# Fitting a nanobody to a charged surface on a Comamonadaceae transcriptional regulator

This site on a transcriptional regulator from Comamonadaceae posed an awkward chemical problem. Acidic and basic side chains crowded together where a helix ran into a loop, beside a greasier patch of leucine, methionine and aromatic residues. A binder had to cover both without burying charges that had no partner.

Target sequence: MNLRSYLDLLPHGDIRKFAQRLCISSVYLQQLAARLDGRRPSPGLCRRIERETDGAVTLAELRPEDWMEIWPEIAESQSAAIVPA

Starting nanobody: QVQLVESGGGLVQAGASLRLSCAASGSTFDEQIEAVGWYRQAPGKQRELVAAIYKRFGLINYADSVKGRFTISRDRAKNMVYLQMNSLKPEDTAVYYCNFKIYEDYRYVNSWGQGTQVTVSS

Predicted starting complex, target first:
């Protein structure tokens, strides 16, 4: 799911705690969720978001343009998990 | 390793109900399971999320197209995941896949079943 949708599922007040766990401001988190100015999380922040969301928000969702270049081993292993025809 | 077997698919008329079941077996520790869910793929389309249960806060996510009609549930004691599908529409026609998202070796690994066909006629 995208980051905006994930934040909308969180219990009231937990967005601030989530930003704190990521070591970023709530303002910056909301900017990332709104994709303001084409902003993408750094590769390291992407991994933290993926982990803190239990894999709900994926690396591909956070950086759709270049995630395969940044994490080619992850992209390859996810491709291999595709169900046969 | 986890193995997933889906069942409960079939051919039904629009407005009918189906219940999909996913039996999980294998040696994966329950604590490594970060999410369970259902995905679907229609011919010529990309696989899409239908519903998922996430470990954190017990969050449940549904695709907008199925909200209010489908219900995901999990029986951890029986290692079963279910999808109750009500008010089925022709656009729900797809192969439905069970998915377990497992965290190991600093990455997420998806385990998939073989799929079960759901066909909804008008």
């Amino acid at each position: 799911m995208n980051l905006r949708s994930y934040l909308d599922l969180l219990p009231h007040g937990d967005i601030r705690k989530f930003a704190q766990r990521l070591c970023i401001s709530s303002v910056y988190l909301q900017q990332l969720a709104a994709r303001l100015d084409g902003r993408r999380p750094s590769p390291g922040l992407c991994r933290r978001i993926e982990r803190e969301t239990d894999g709900a928000v994926t690396l591909a969702e956070l950086r759709p343009e270049d995630w395969m270049e940044i994490w080619p081993e992850i992209a390859e292993s996810q491709s291999a998990a595709i169900v046969p025809a | 390793q986890v193995q997933l077997v889906e069942s409960g698919g079939g051919l039904v008329q629009a407005g009918a109900s189906l219940r999909l079941s996913c039996a999980a077996s294998g040696s994966t520790f329950d604590e490594q399971i970060e999410a369970v869910g259902w995905y679907r793929q229609a011919p010529g389309k990309q696989r899409e999320l239908v519903a998922a249960i996430y470990k954190r806060f017990g969050l449940i996510n549904y695709a907008d197209s199925v909200k209010g009609r489908f219900t995901i549930s999990r029986d951890r004691a029986k290692n079963m995941v279910y999808l109750q599908m009500n008010s089925l529409k022709p656009e729900d026609t797809a192969v439905y896949y069970c998915n377990f998202k497992i965290y190991e070796d600093y990455r997420y690994v998806n385990s998939w079943g073989q799929g079960t066909q759901v066909t909804v006629s008008s």

However believable, the structures and binding effects described here were all computed, and none was measured. A script chose the mutations, applying each step to the running best. Residues are numbered sequentially along each chain, without an antibody scheme.

In the starting model, the nanobody's CDR2 covered the greasy patch and reached target Glu52 and Asp54. CDR3 lay along target Arg47 to Gly55, CDR1 supplied a salt bridge, and framework residues touched the target's C-terminal tail.

## Step 1: Glu34Tyr

Glu34Tyr in CDR1 gave a predicted loss and was dropped. The glutamate had formed a salt bridge with target Arg51 while resting against the like-charged Asp54. Tyrosine removed both the attraction and the repulsion and added a bulky ring. The variant could not be placed reliably, so the cause remained open.

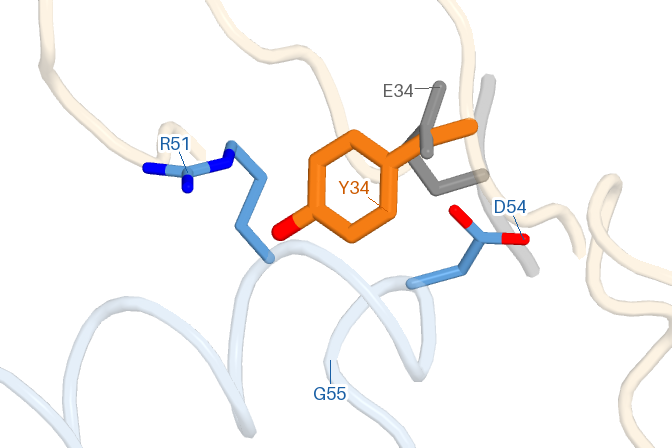
Glu34Tyr is shown with the old side chain in gray, the new one in orange, and target Arg51, Asp54 and Gly55 in blue. Dashes in these pictures mark polar contacts in a single prediction; the description keeps to bonds found in a majority of the models.

## Step 2: Tyr108Ala

Tyr108Ala in CDR3 underperformed the starting design in silico. The tyrosine had lain across target Glu50, Arg51, Asp54 and Gly55, hydrogen bonding to Arg51 and the Glu50 backbone. No dependable pose emerged for alanine, whose methyl group was presumably too small to cover that surface.

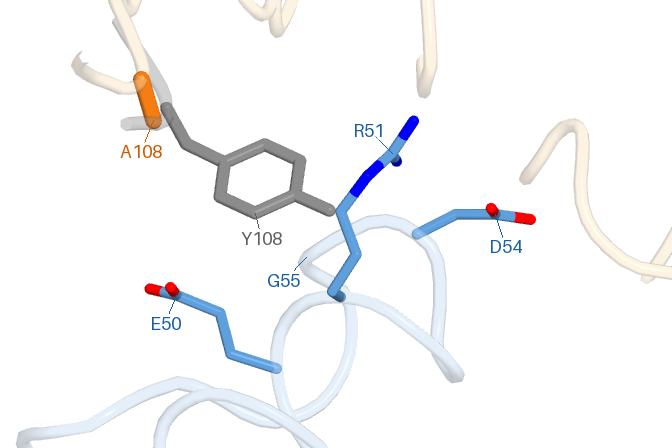
Tyr108Ala is laid onto the earlier pose beside target Glu50, Arg51, Asp54 and Gly55.

## Step 3: Tyr103Asn and Tyr108Glu

Together, Tyr103Asn and Tyr108Glu had a negative predicted effect, leaving the starting design as the running best. Both CDR3 rings had leaned on target Arg51, and smaller polar groups probably could not replace that packing. With an uncertain pose and two mutations, the blame could not be divided.

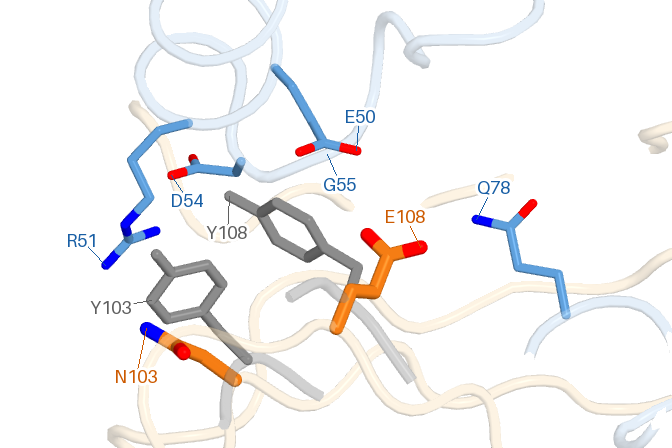
Tyr103Asn and Tyr108Glu are overlaid on the earlier pose near target Glu50, Arg51, Asp54 and Gly55.

## Step 4: Arg56Lys

Arg56Lys in CDR2 produced a predicted gain and became the running best. Arginine had paired with target Glu52, but close to the positive charge of target Arg21. Lysine made its salt bridge with target Asp54 instead, kept the backbone hydrogen bond to that residue and added a bond to the Arg51 backbone. Binder Phe57 also gained contact with target Phe18. Less repulsion from Arg21 may have contributed.

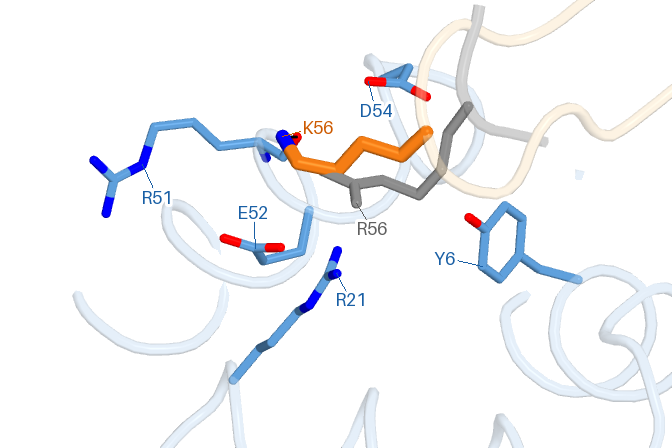
Arg56Lys appears among target Arg21, Arg51, Glu52 and Asp54.

## Step 5: Tyr103Gln

Tyr103Gln made a poorer predicted binder than the Lys56 design and was discarded. The ring had rested on target Arg51, and aromatic faces generally suit arginine's flat, charged end. Glutamine offered no such face, a likely explanation, although the variant's placement was too uncertain to confirm it.

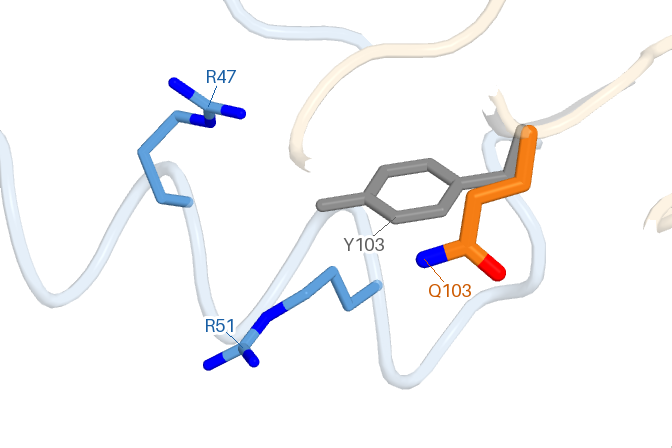
Tyr103Gln is superimposed on the earlier pose with target Arg47 and Arg51.

## Step 6: Lys101His

Lys101His in CDR3 brought a large predicted loss. Lysine had reached target Gly55, where the absence of a side chain leaves the loop backbone accessible. The histidine variant had no trustworthy pose. Being shorter, stiffer and mostly uncharged, histidine may have lacked the reach or charge for that loop.

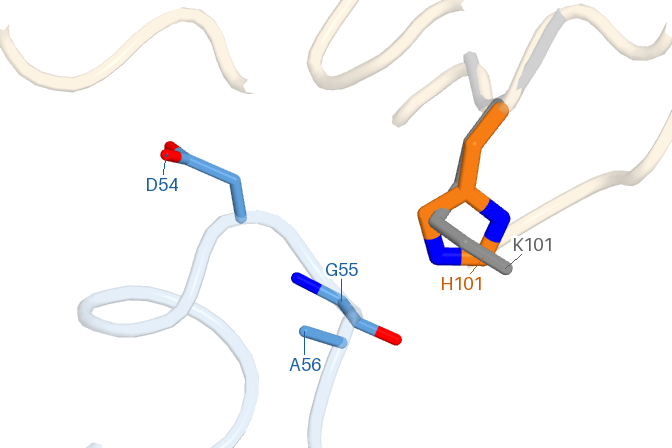
Lys101His is laid onto the earlier pose beside target Asp54, Gly55 and Ala56.

## Step 7: Tyr108Met

Tyr108Met was predicted to be very harmful. In the running best, tyrosine still covered target Glu50, Arg51, Asp54 and Gly55 and bonded to the Glu50 backbone. Methionine yielded no credible complex, suggesting that a flexible hydrophobic chain could not stand in for a flat ring.

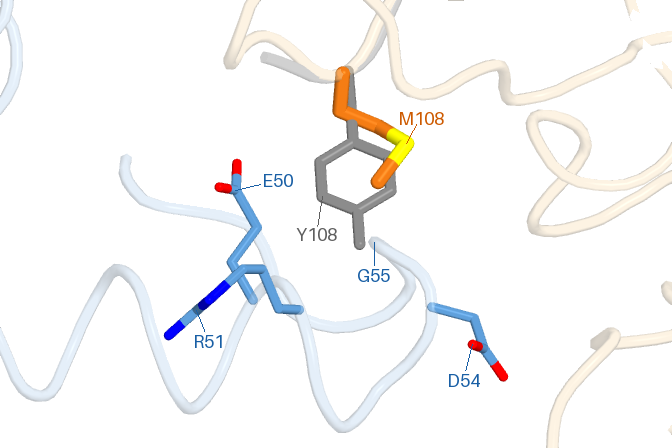
Tyr108Met is overlaid on the earlier pose with target Glu50, Arg51, Asp54 and Gly55.

## Step 8: Tyr108Arg

The predicted effect of Tyr108Arg was negative, so tyrosine stayed. Arginine formed a salt bridge with target Glu50 and still touched Gly55, but no longer covered Arg51 or Asp54. Binder Lys56 gained a salt bridge to target Glu52, while binder Lys101 lost target Gly55 and binder Tyr106 lost its backbone bond to target Arg47. The new ion pairs apparently did not pay for the loosening of CDR3.

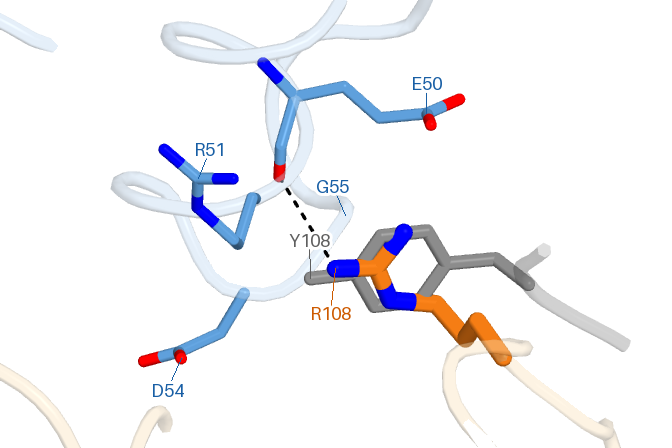
Tyr108Arg is shown against target Glu50, Arg51, Asp54 and Gly55.

## Step 9: Tyr108Asn

With Tyr108Asn, the design badly underperformed the running best in silico. Asparagine could in principle hydrogen bond as tyrosine had, but it had far less surface to spread between target Glu50 and Gly55. No reliable pose was available to test that reading.

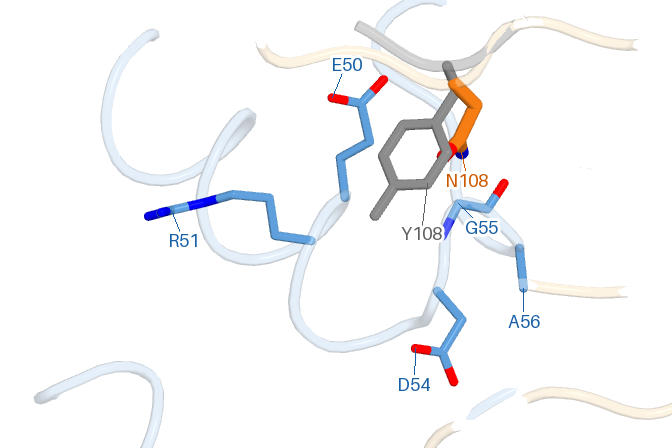
Tyr108Asn is placed on the earlier pose near target Glu50, Arg51, Asp54, Gly55 and Ala56.

## Step 10: Tyr108Glu

Tyr108Glu, this time alone, made a much poorer predicted binder, and the Lys56 design remained the running best. The complex could not be modelled with confidence. In the old pose, a carboxylate would have replaced the ring next to target Glu50 and Asp54, probably adding repulsion to the loss of packing.

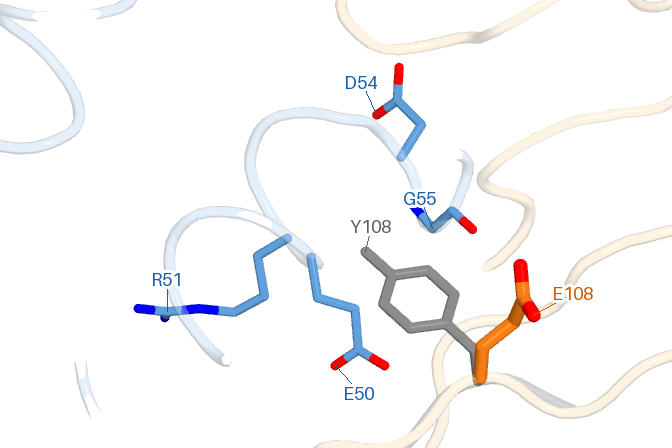
Tyr108Glu is superimposed on the earlier pose beside target Glu50, Arg51, Asp54 and Gly55.

## Step 11: Lys101Arg

Lys101Arg was predicted to be helpful and was carried forward with Lys56. Arginine kept the contact with target Gly55 and added hydrogen bonds to the backbones of target Asp54, Pro84 and Ala85. Framework Tyr39 also engaged that tail, although binder Tyr54 lost contact with target Asp54. A guanidinium group can donate to several carbonyls at once, which plausibly suited this exposed backbone.

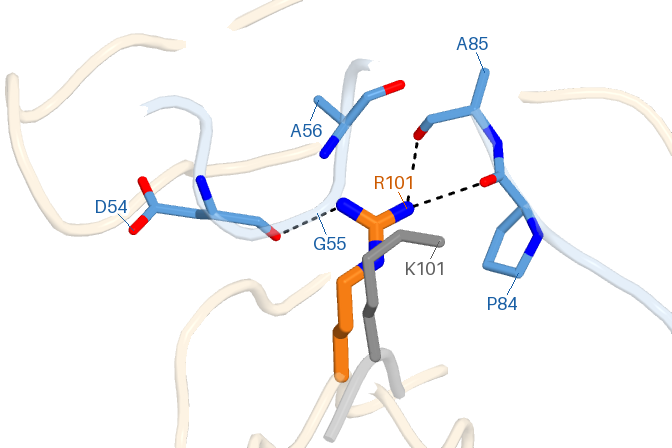
Lys101Arg appears with target Asp54, Gly55, Ala56, Pro84 and Ala85.

## Step 12: Phe57Leu and Asn110Phe

Combining Phe57Leu in CDR2 with Asn110Phe in CDR3 caused a large predicted loss, and neither was kept. Phe57 had sat against target Leu10, Asp14 and Phe18, whereas leucine only grazed Leu10, Asp14 and Arg21. Asn110 had merely brushed target Val83, while phenylalanine settled against Gln78, Val83 and Pro84.

Binder Arg101 also traded its bond to the target Asp54 backbone for one to Gly55, and binder Tyr39 lost its bond to target Ala85. Extra tail contact may have failed to offset looser CDR2 packing, but neither mutation was tested alone.

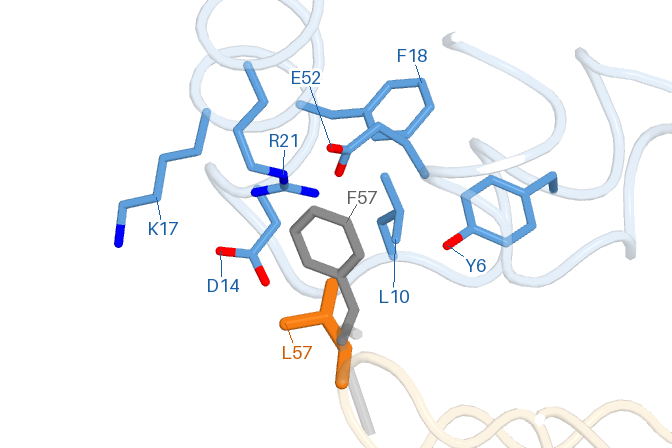
Phe57Leu is shown among target Leu10, Asp14, Lys17, Phe18 and Arg21.

## Step 13: Tyr108Leu and Asn110Phe

Tyr108Leu with Asn110Phe underperformed the running best in silico. Of the patch that tyrosine had covered, leucine retained only target Glu50, while its backbone bonded to target Gln78. Phe110 found no lasting partner this time. Binder Tyr39 let go of the tail, binder Tyr54 regained target Asp54, and binder Arg101 again shifted from target Asp54 to Gly55. Reduced coverage at position 108 was a reasonable suspect, though not an isolated one.

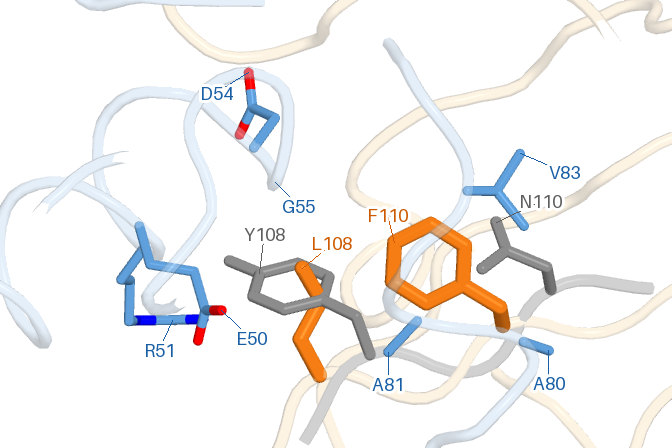
Tyr108Leu and Asn110Phe are drawn with target Glu50, Arg51, Asp54, Gly55 and Val83.

## Step 14: Tyr108Phe

Tyr108Phe made a better predicted binder and joined the running best. Phenylalanine gave up the hydrogen bonds to the backbones of target Glu50 and Arg51, yet still covered both residues along with Asp54 and Gly55. Binder Tyr54 regained target Asp54 and binder Phe57 reached target Arg21, while binder Tyr39 and Arg101 lost their bonds to target Ala85.

The ring therefore seemed to be the valuable part of tyrosine. A hydroxyl must shed water to enter an interface, and its bonds here may not have repaid that cost.

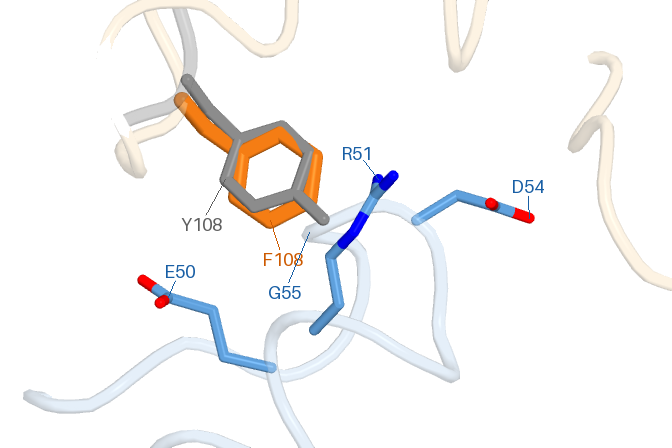
Tyr108Phe is shown beside target Glu50, Arg51, Asp54 and Gly55.

## Step 15: Lys56Thr and Tyr106Asp

Lys56Thr and Tyr106Asp together had a positive predicted effect, and both were kept. Lysine had paired with target Asp54 but by now also lay near the like-charged Arg51. Threonine avoided that repulsion and hydrogen bonded to Asp54 through both side chain and backbone. In CDR3, Asp106 preserved the backbone bond to target Arg47 and added a salt bridge with it. Either change could have produced the gain.

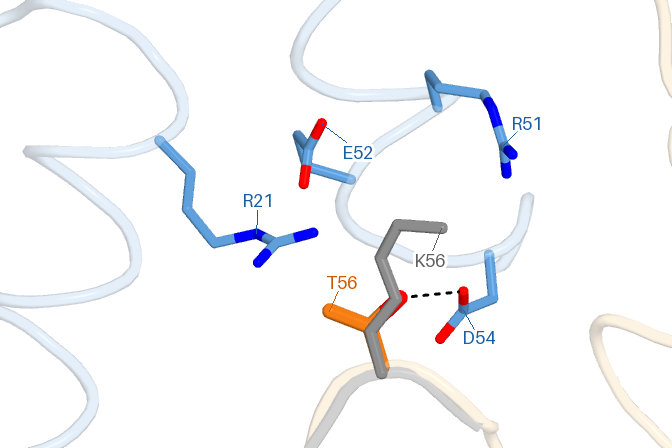
Lys56Thr appears among target Arg21, Arg51, Glu52 and Asp54.

## Step 16: Leu59Val and Asp106Tyr

Leu59Val with the reversion Asp106Tyr was predicted to be harmless but no improvement, so the running best stood. In CDR2, valine touched target Tyr6, Leu9 and Leu10 just as leucine had, and binder Phe57 picked up target Lys17. Tyr106 lost the salt bridge to target Arg47 but held the backbone bond. Either that bridge mattered little or the two mutations offset each other.

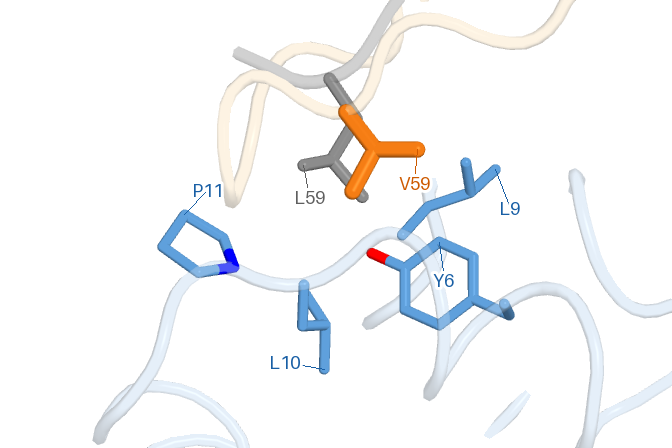
Leu59Val is shown with target Tyr6, Leu9, Leu10 and Pro11.

## Step 17: Lys55Ile and Arg101Val

For Lys55Ile with Arg101Val, the predicted effect was strongly negative. Binder Lys55 had bonded to target Asp54 through its own backbone, which isoleucine could in principle also do. Valine, however, could not reproduce the bonds from the Arg101 side chain to the target backbone at Asp54 and Gly55. That made position 101 the likelier cause, but a double mutant without a reliable pose could not settle it.

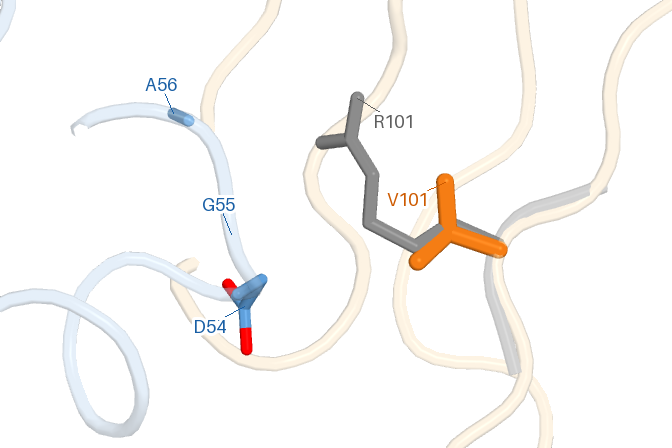
Arg101Val is laid onto the earlier pose near target Asp54, Gly55 and Ala56.

## Step 18: Tyr54Leu and Phe108Tyr

Tyr54Leu plus Phe108Tyr led to a steep predicted loss and was set aside. In CDR2, Tyr54 had spanned target Met1, Asp54 and Ala56, while Phe108 had covered the patch around target Arg51. The variant's placement was unresolved. Restoring the hydroxyl reversed step 14, and the smaller leucine may have cost further packing, though its share was unknown.

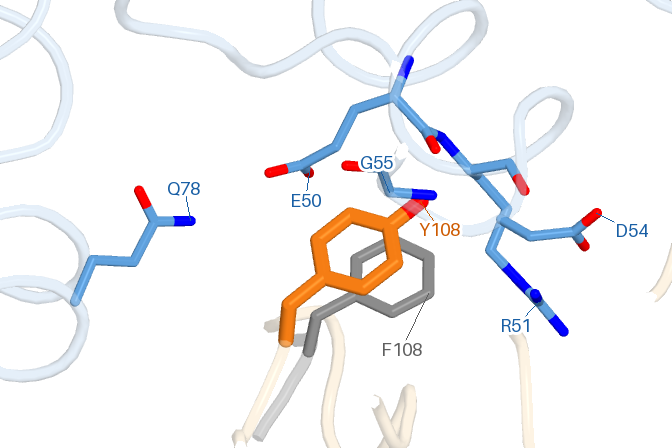
Phe108Tyr is overlaid on the earlier pose with target Glu50, Arg51, Asp54 and Gly55.

## Step 19: Glu34Lys and Leu59Val

Glu34Lys with Leu59Val outperformed the running best in silico, and both were adopted. Lysine gave up the salt bridge to target Arg51 but stayed against target Asp54, ending the acid-to-acid contact without forming a new bridge. Valine again held target Tyr6, Leu9 and Leu10, and binder Phe57 again reached target Lys17. Relief of repulsion was a plausible explanation, although neither mutation was tried alone.

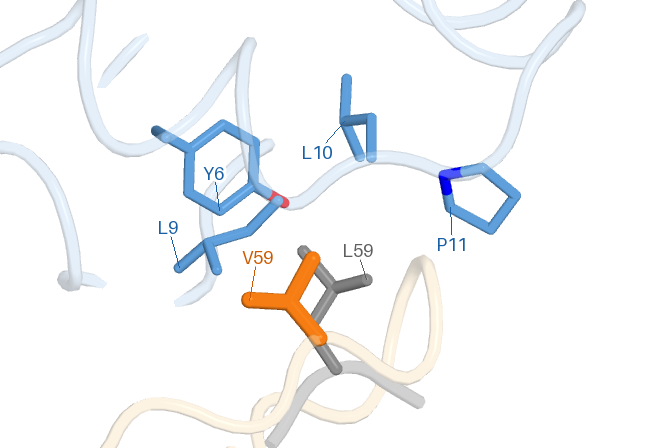
Leu59Val is drawn beside target Tyr6, Leu9, Leu10 and Pro11.

## What this target wants from a binder

The design from step 19 was the overall best, a far better predicted binder than the start, with a confidently modelled interface. It carried Glu34Lys, Arg56Thr, Leu59Val, Lys101Arg, Tyr106Asp and Tyr108Phe.

Final nanobody: QVQLVESGGGLVQAGASLRLSCAASGSTFDEQIKAVGWYRQAPGKQRELVAAIYKTFGVINYADSVKGRFTISRDRAKNMVYLQMNSLKPEDTAVYYCNFRIYEDDRFVNSWGQGTQVTVSS

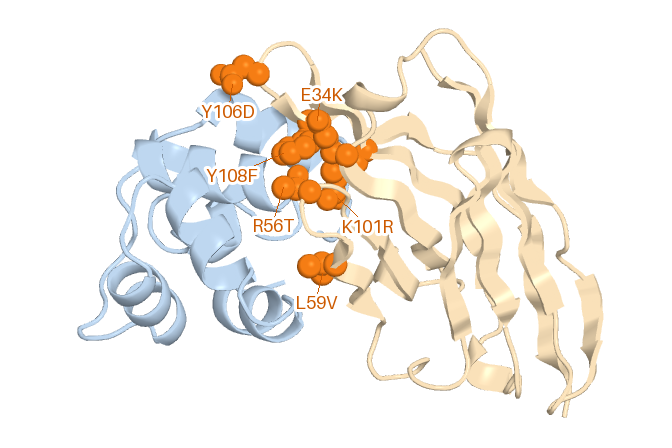
The final complex is shown with the target in pale blue, the binder in pale orange and the side chains that differ from the start as orange spheres.

The predictions favored an interface centred on the target stretch from Glu50 to Ala56. Binder position 108 needed a flat aromatic ring, preferably phenylalanine, and position 101 did best with arginine donating hydrogen bonds to the loop backbone. Tyr103 against target Arg51 was also worth keeping. So, apparently, were binder Tyr54 and Phe57, although the evidence for those rings came from paired mutations. Position 59 accepted either leucine or valine on the greasy patch.

Around that core, the favored designs avoided like charges, with lysine at binder position 34 and a neutral, hydrogen-bonding threonine at 56, both beside target Asp54. Asp106 complemented target Arg47, but its separate value was uncertain. The predictions argued against tyrosine at 34, short side chains at 101 and, most consistently, trading an interface ring for an aliphatic, polar or charged side chain, even one that made a new salt bridge.